Nanobody mutations against Metakinetoplastina dynein light chain

The target is dynein light chain from Metakinetoplastina.

Target sequence: MAGTVAVVKESAMSRELQQDCIDCAAYALHELGLHEQTAIAQFIKRELDSKYGSRFHCIVGRSFGSYVGHDGQYFVYFLIGDCAFLIWRTVDTFEERVFYVPVDDLAIGRLQ

Starting nanobody, numbered sequentially along the chain: EVQLVESGGGTVQPGGSLRLSCEVSGTTSTILHMGWDRQAPGKQRELVATIRYNGSAEYADSVKGRFAISRDKDKNTVYLEMNNLKPEDTAVYYCDVWVYLRARGILVESWGQGTQVTVSS

The two are predicted to dock like this:
């Protein structure tokens, strides 16, 4: 996706997967014209599940708190414009670790 | 509201070929994704092939080099060409589409009734 500017806030993904997440989000926003944040999240999750296997999850919004468990290698948090994207994959074993995702007060406003 | 009609299944010998087609009708809404899944008896449903958002095809490892997915956007039809078929390919094959329902602001995934592919000696 040429010309898309994403600000990556935190990532534990490979470079290739991170870029695919960003490209997918940009495509949903700019090429498909999906207006609802849930439709954008659905599209991103289903695209990633389709290519990389199940258990991807996505939150799209301007400001949110989150507390999610992920496998330590499939997690990214980035902004495109004033839209924040949190994408992660859960484990399929009992050995999962819990990782926290901070609220991004730069997206809309601060939660203080 | 979205209707999917799969066709082209049947019984073939190992090494044979089949061409599946899926025709999507009942909507003028945007079709965001088209692909094929399959489910063999006693096994979980698995993705076989898909055309991604960027136009590229993705395949399950078990079918790479043997299967080819393609789409005719003018007809809202997706095809799966299956070559060098093996007994392990025996399954019900489902057309899988995602449609953006603008009035509801959601994506809906739809599957057809499936078409049986049987590969037997």
């Amino acid at each position: 996706m040429a010309g898309t500017v994403a600000v990556v806030k935190e990532s534990a993904m490979s470079r290739e997967l991170q870029q695919d997440c960003i490209d997918c989000a940009a495509y949903a926003l700019h090429e498909l014209g999906l207006h609802e944040q849930t439709a954008i999240a659905q599209f991103i999750k289903r695209e990633l599940d389709s290519k990389y296997g199940s258990r991807f999850h996505c939150i799209v919004g301007r400001s949110f708190g989150s507390y999610v468990g992920h496998d330590g290698q499939y997690f990214v948090y980035f902004l495109i414009g004033d839209c924040a994207f949190l994408i992660w994959r859960t484990v399929d074993t009992f050995e999962e670790r819990v990782f926290y995702v901070p609220v991004d007060d730069l997206a809309i406003g601060r939660l203080q | 509201e979205v209707q999917l009609v799969e066709s082209g299944g049947g019984t073939v010998q190992p090494g044979g070929s089949l061409r599946l087609s899926c025709e999507v009708s009942g909507t003028t809404s945007t079709i965001l994704h088209m692909g094929w899944d399959r489910q063999a008896p006693g096994k979980q449903r698995e993705l076989v092939a898909t055309i991604r958002y960027n136009g590229s095809a993705e395949y399950a490892d078990s079918v790479k080099g043997r299967f080819a997915i393609s789409r005719d956007k003018d007809k809202n039809t997706v095809y799966l060409e299956m070559n060098n078929l093996k007994p392990e390919d025996t399954a019900v094959y489902y057309c899988d589409v995602w449609v953006y329902l603008r009035a509801r602001g959601i994506l809906v995934e739809s599957w057809g009734q499936g078409t049986q592919v049987t590969v037997s000696s």

All structures and binding changes here are computed predictions, not measurements.

Q: What does G105R in the binder's CDR3 do?

A: Predicted affinity stays about level, so the starting nanobody remains the parent sequence. Glycine only grazes target E36, T38 and A39. Arginine rests against E36 but forms no salt bridge, despite their opposite charges.

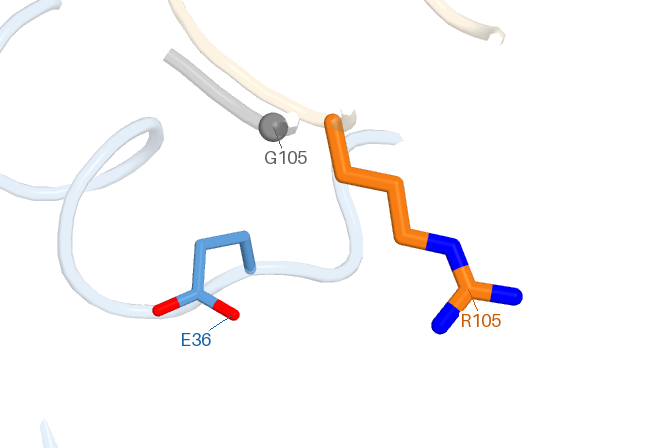
G105R beside target E36, with the old side chain gray, the new one orange and target residues blue. The close-ups each come from a single predicted structure, whose polar contacts are dashed; the discussion ignores those that don't recur across predictions.

Q: How does Y53L+L107I, in CDR2 and CDR3, fare?

A: Predicted binding hardly changes, and the parent sequence stays. Y53 hydrogen-bonds to target D20 and lies against C24, Y27, F43 and E47, whereas leucine meets target L32. I107 keeps target Q42 and F43 but loses A39. New contacts from binder R52 and N54 to target Y27 may compensate.

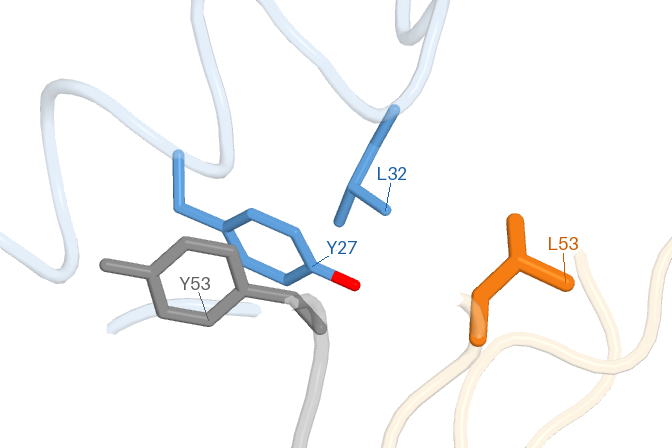
Y53L near target Y27 and L32, with the old binder overlaid on the new pose.

Q: What about Y53L+Y100H, in the same two loops?

A: This mutant is predicted to impair binding and is dropped. It replaces both Y53 and the tyrosine that touches target L34 and hydrogen-bonds to E36. Losing both may be too costly, but the mutant cannot be placed reliably, so its contacts are unknown.

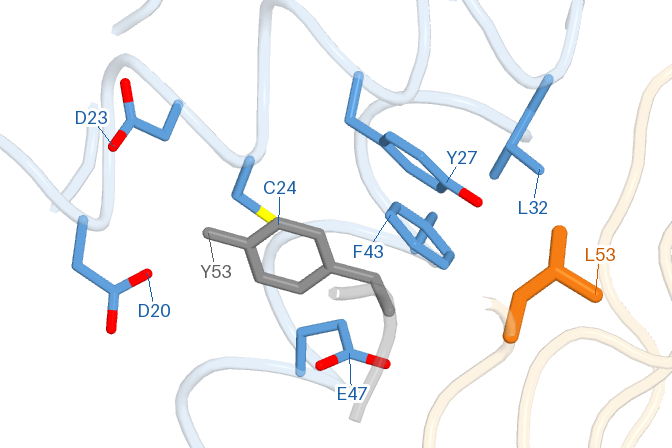
Y53L overlaid on the earlier pose, among target D20, C24, Y27, F43 and E47.

Q: What follows from W98V in CDR3?

A: Predicted affinity falls, so W98 stays. Its broad ring lies against target F43, R46 and E47, a surface that valine is probably too small to cover. No dependable pose is available to confirm this.

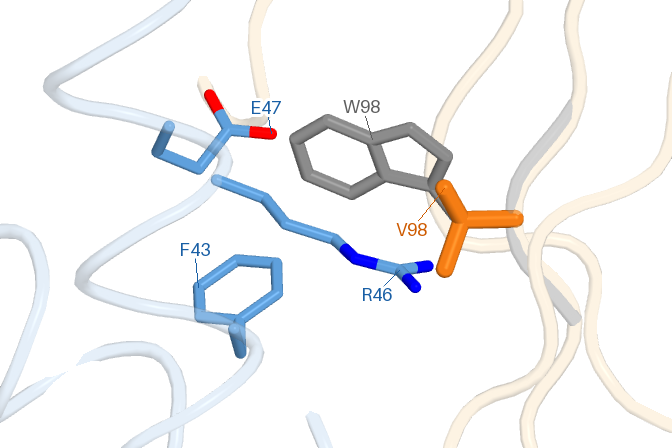
W98V with target F43, R46 and E47.

Q: How does G105M in CDR3 compare?

A: It is predicted to leave binding much the same and is not kept. Like arginine, methionine leans on target E36, suggesting that extra contact here adds little.

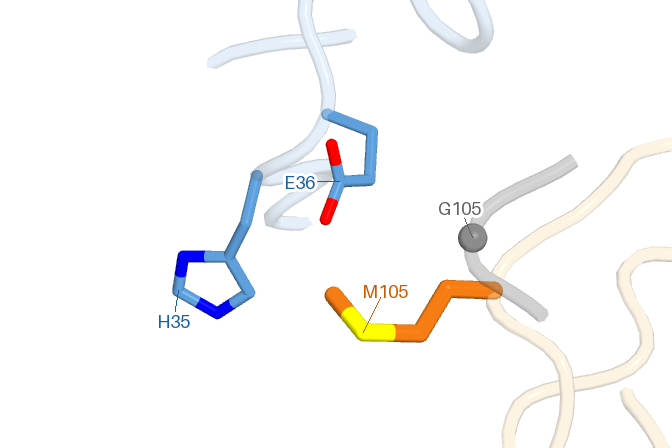
G105M beside target H35 and E36.

Q: What is the effect of H33D+E109D, in CDR1 and CDR3?

A: The pair is predicted to improve binding and enters the parent sequence. D109 preserves the salt bridge to target R46, while D33 exchanges a hydrogen bond to target E47 for a seemingly unfavorable approach of like charges. Binder Y53 gains a hydrogen bond to E47, and Y100 gains one to the target H35 backbone. These may contribute, but neither mutation can be credited alone.

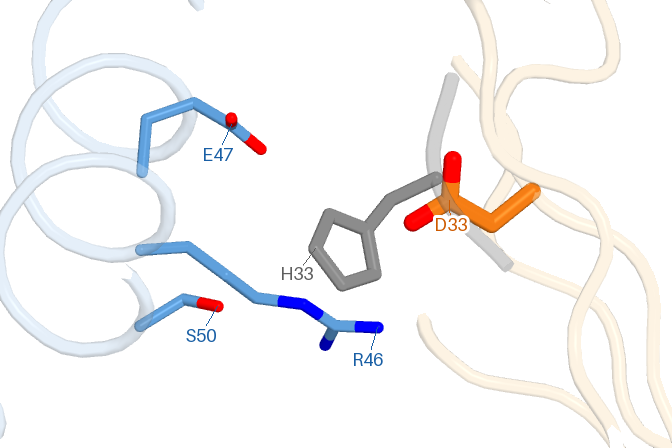
H33D near target R46, E47 and S50.

Q: What happens with R52N+Y100Q, in CDR2 and CDR3?

A: Predicted affinity falls sharply, and the mutant is discarded. R52 forms a salt bridge with target E47, and Y100 nestles against target L34, E36 and A39. The amide replacements offer neither charge nor ring, a plausible cause, though their placement is uncertain.

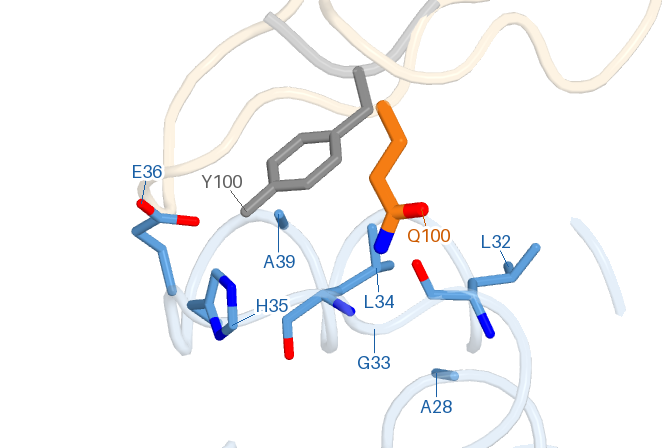
Y100Q overlaid on the earlier pose, near target L34, H35, E36 and A39.

Q: What does V99L+I106Q in CDR3 do?

A: It is predicted to destabilize the complex and is set aside. Neither residue at 99 holds a target contact, and position 106 only skims target Q42, having also skimmed T38 and A39 before. Binder Y100 loses contacts with target H35, E36 and A39, so the effect may be indirect, through loop shape.

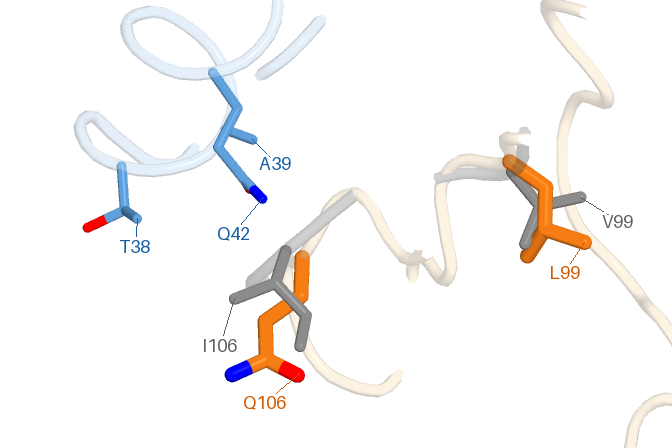
V99L+I106Q with target T38, A39 and Q42.

Q: How does L32I+R52L, in CDR1 and CDR2, fare?

A: Predicted affinity rises, and both mutations carry forward. Binder I32 keeps contact with target L32 and adds F43. L52 gives up the salt bridge to target E47 and settles against S50 and K51. Better nonpolar packing may outweigh the lost polar contacts, but the pose also shifts, so the cause is hard to isolate.

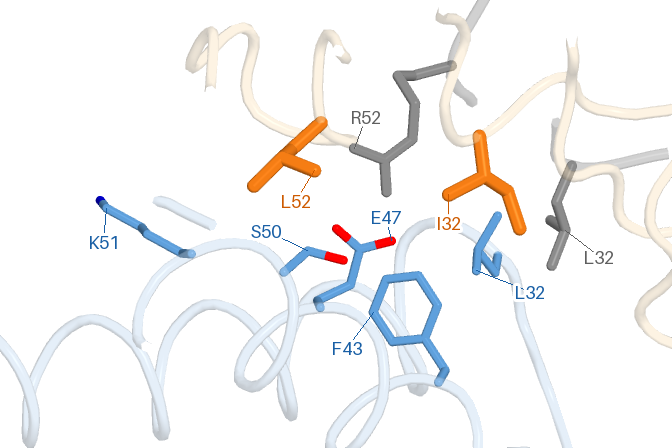
L32I+R52L among target L32, F43, E47, S50 and K51.

Q: What follows from L107F in CDR3?

A: Phenylalanine is predicted to stabilize the complex and joins the parent sequence. It touches target A39, Q42 and F43, just as leucine does. The larger aromatic side chain probably fills this helical patch more fully.

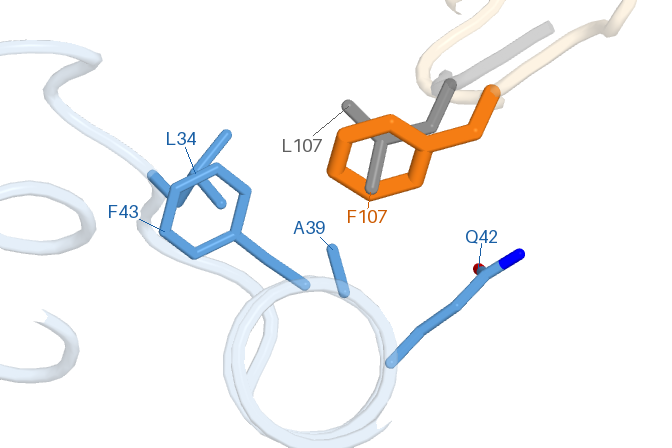
L107F with target L34, A39, Q42 and F43.

Q: What about R102K+F107P, both in CDR3?

A: A large fall in predicted affinity rules it out. Lysine loses arginine's hydrogen bond to the target L32 backbone, and proline loses the ring's hold on target A39, Q42 and F43. Proline may also distort the loop.

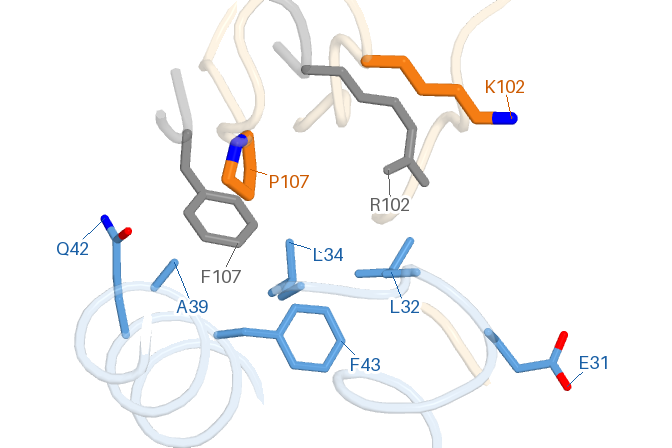
R102K+F107P near target L32, A39, Q42 and F43.

Q: What does A57T in CDR2 do?

A: Predicted binding is essentially unchanged, and the parent sequence stands. Neither alanine nor threonine makes lasting contact with the target.

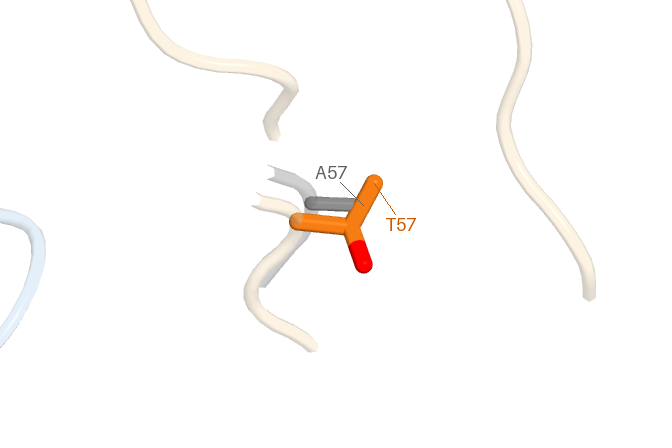
A57T, with no target residue near enough to draw.

Q: And A57T+E58N in the same loop?

A: The pair is about neutral for predicted affinity and is not kept. Position 57 still makes no steady contact. Position 58 trades packing against target K51 for a hydrogen bond to the S50 backbone, apparently an even exchange.

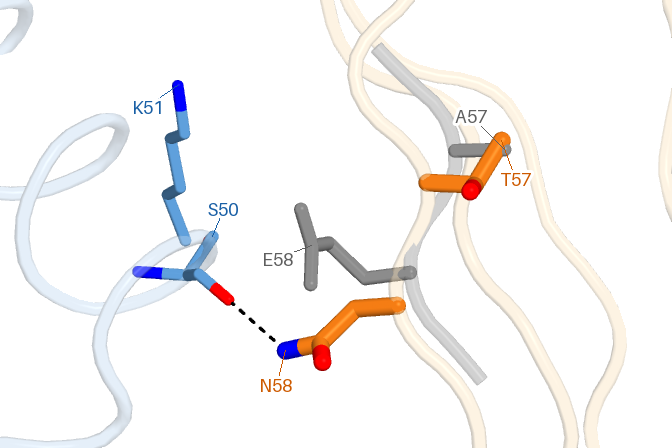
A57T+E58N with target S50 and K51.

Q: How does L52A+D109E, in CDR2 and CDR3, compare?

A: It is predicted to impair binding severely and is dropped. Alanine loses leucine's contacts with target S50 and K51 and merely brushes E47. E109 retains the salt bridge to target R46, making lost packing the likelier cause, though the longer acid may contribute.

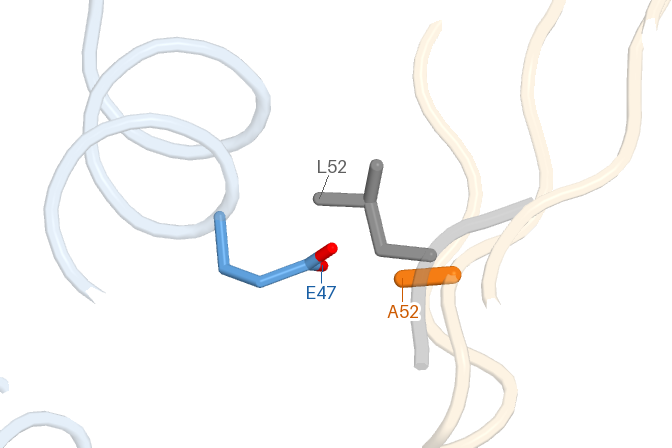
L52A near target E47, with the old binder overlaid on the new pose.

Q: What is the effect of W98D+F107M in CDR3?

A: The mutant is predicted to destabilize the complex greatly, so both rings stay. Aspartate forms a salt bridge to target R46 but abandons F43 and sits near the negative E47. Methionine keeps target F43 and makes a backbone hydrogen bond to Q42, yet loses packing against A39 and Q42. The new polar contacts seem a poor substitute for aromatic surface.

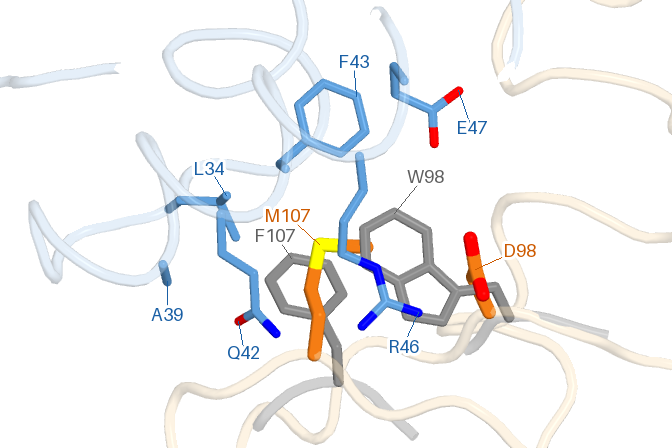
W98D+F107M among target A39, Q42, F43, R46 and E47.

Q: What happens with T30V+S56T, in CDR1 and CDR2?

A: Predicted affinity holds about steady, and neither mutation is retained. Valine meets target L32 as the similarly shaped threonine does, while position 56 still only grazes target K51.

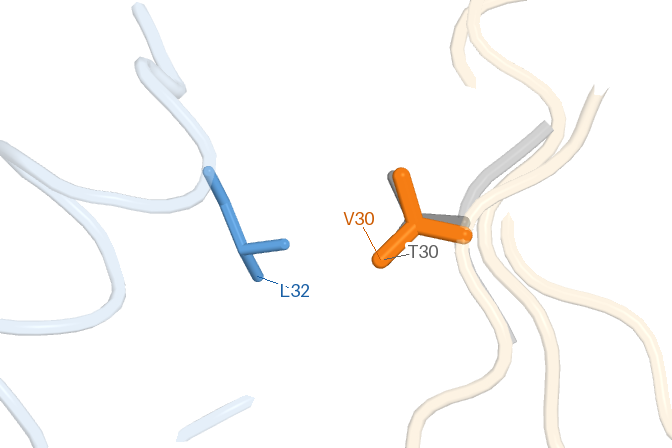
T30V beside target L32.

Q: How does D33R+W98E, in CDR1 and CDR3, fare?

A: It is predicted to impair binding and is not adopted. R33 turns the like-charge pairing with target E47 into a salt bridge and hydrogen-bonds to S50, but approaches the positive R46. E98 pairs with target R46 but nears E47 and loses F43. These adjacent opposite charges may be hard to satisfy separately, and losing tryptophan probably costs as well.

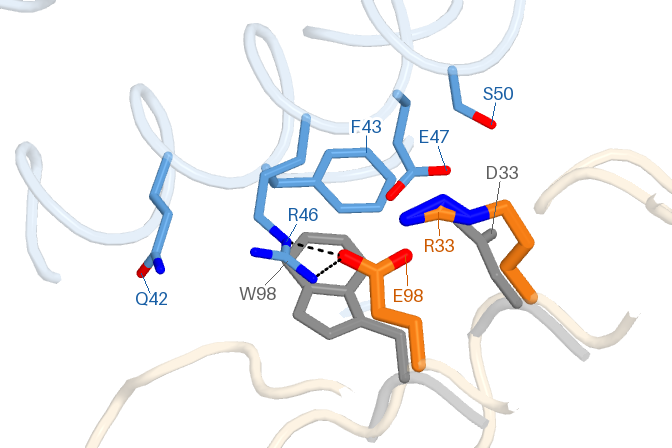
D33R+W98E with target F43, R46, E47 and S50.

Q: What does S56T in CDR2 do alone?

A: There is little change in predicted binding, so serine stays. Threonine makes fuller contact with target K51, apparently too small a gain to matter.

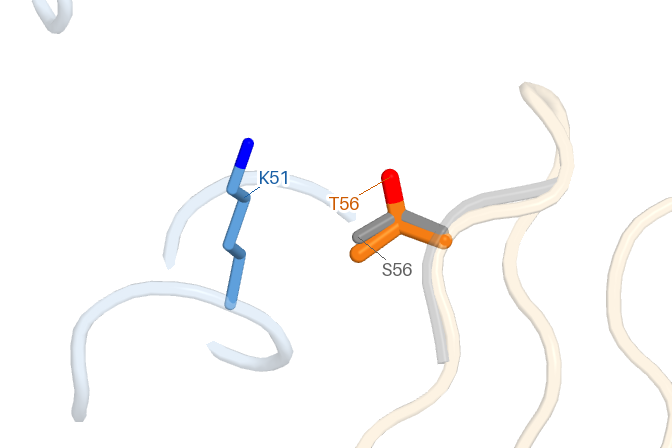
S56T beside target K51.

Q: What follows from L52E+E58D in CDR2?

A: Predicted affinity falls steeply, and the parent sequence is kept. E52 hydrogen-bonds to target S50 but loses leucine's packing and brings negative charge near E47. The shorter D58 no longer reaches target K51. Repulsion and lost packing may both contribute.

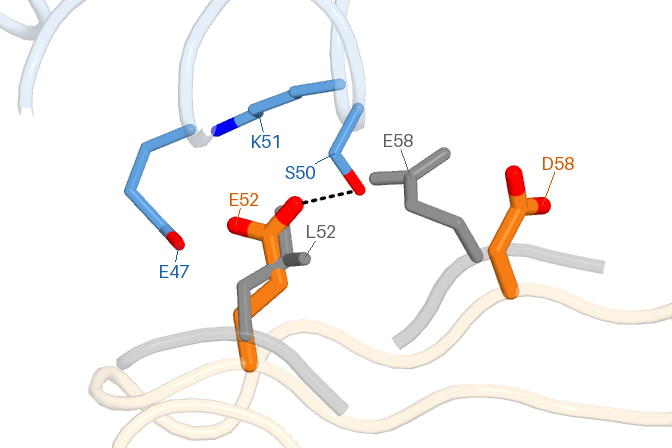
L52E+E58D with target E47, S50 and K51.

The best design overall carries L32I+H33D+R52L+L107F+E109D. Its predicted binding is far better than that of the starting nanobody, and its interface is modelled with moderate confidence.

Final sequence: EVQLVESGGGTVQPGGSLRLSCEVSGTTSTIIDMGWDRQAPGKQRELVATILYNGSAEYADSVKGRFAISRDKDKNTVYLEMNNLKPEDTAVYYCDVWVYLRARGIFVDSWGQGTQVTVSS

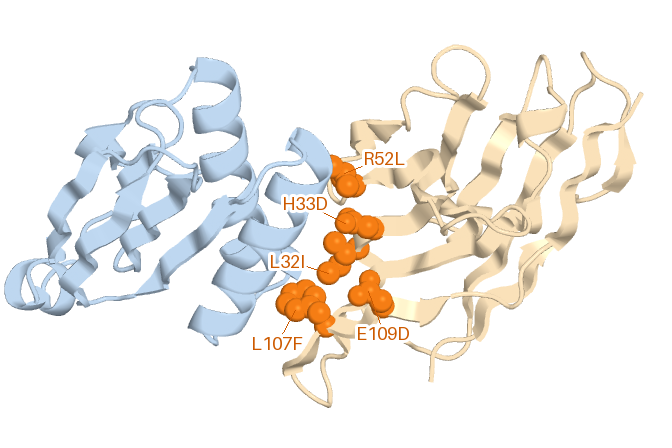
The final complex, with the target pale blue, the binder pale orange and side chains that differ from the start as orange spheres.

The predictions favor a binder that surrounds target F43 with nonpolar side chains: W98, F107, Y53 and I32. Of the retained mutations, only L107F shows its benefit in isolation. They also favor leucine at binder 52 against target S50 and K51, an acid at 109 facing target R46, Y100 against target L34, and R102 reaching the target L32 backbone. D33 comes paired with D109, and its own value is unclear.

Binder positions 30, 56, 57 and 105 tolerate the substitutions tried without predicted gain. The changes to avoid, mostly judged from paired mutations, are small or acidic residues at 98, proline at 107, small or acidic residues at 52, histidine or glutamine at 100, and V99L+I106Q. Above all, the predictions favor keeping aromatic packing on this target over trading it for new salt bridges.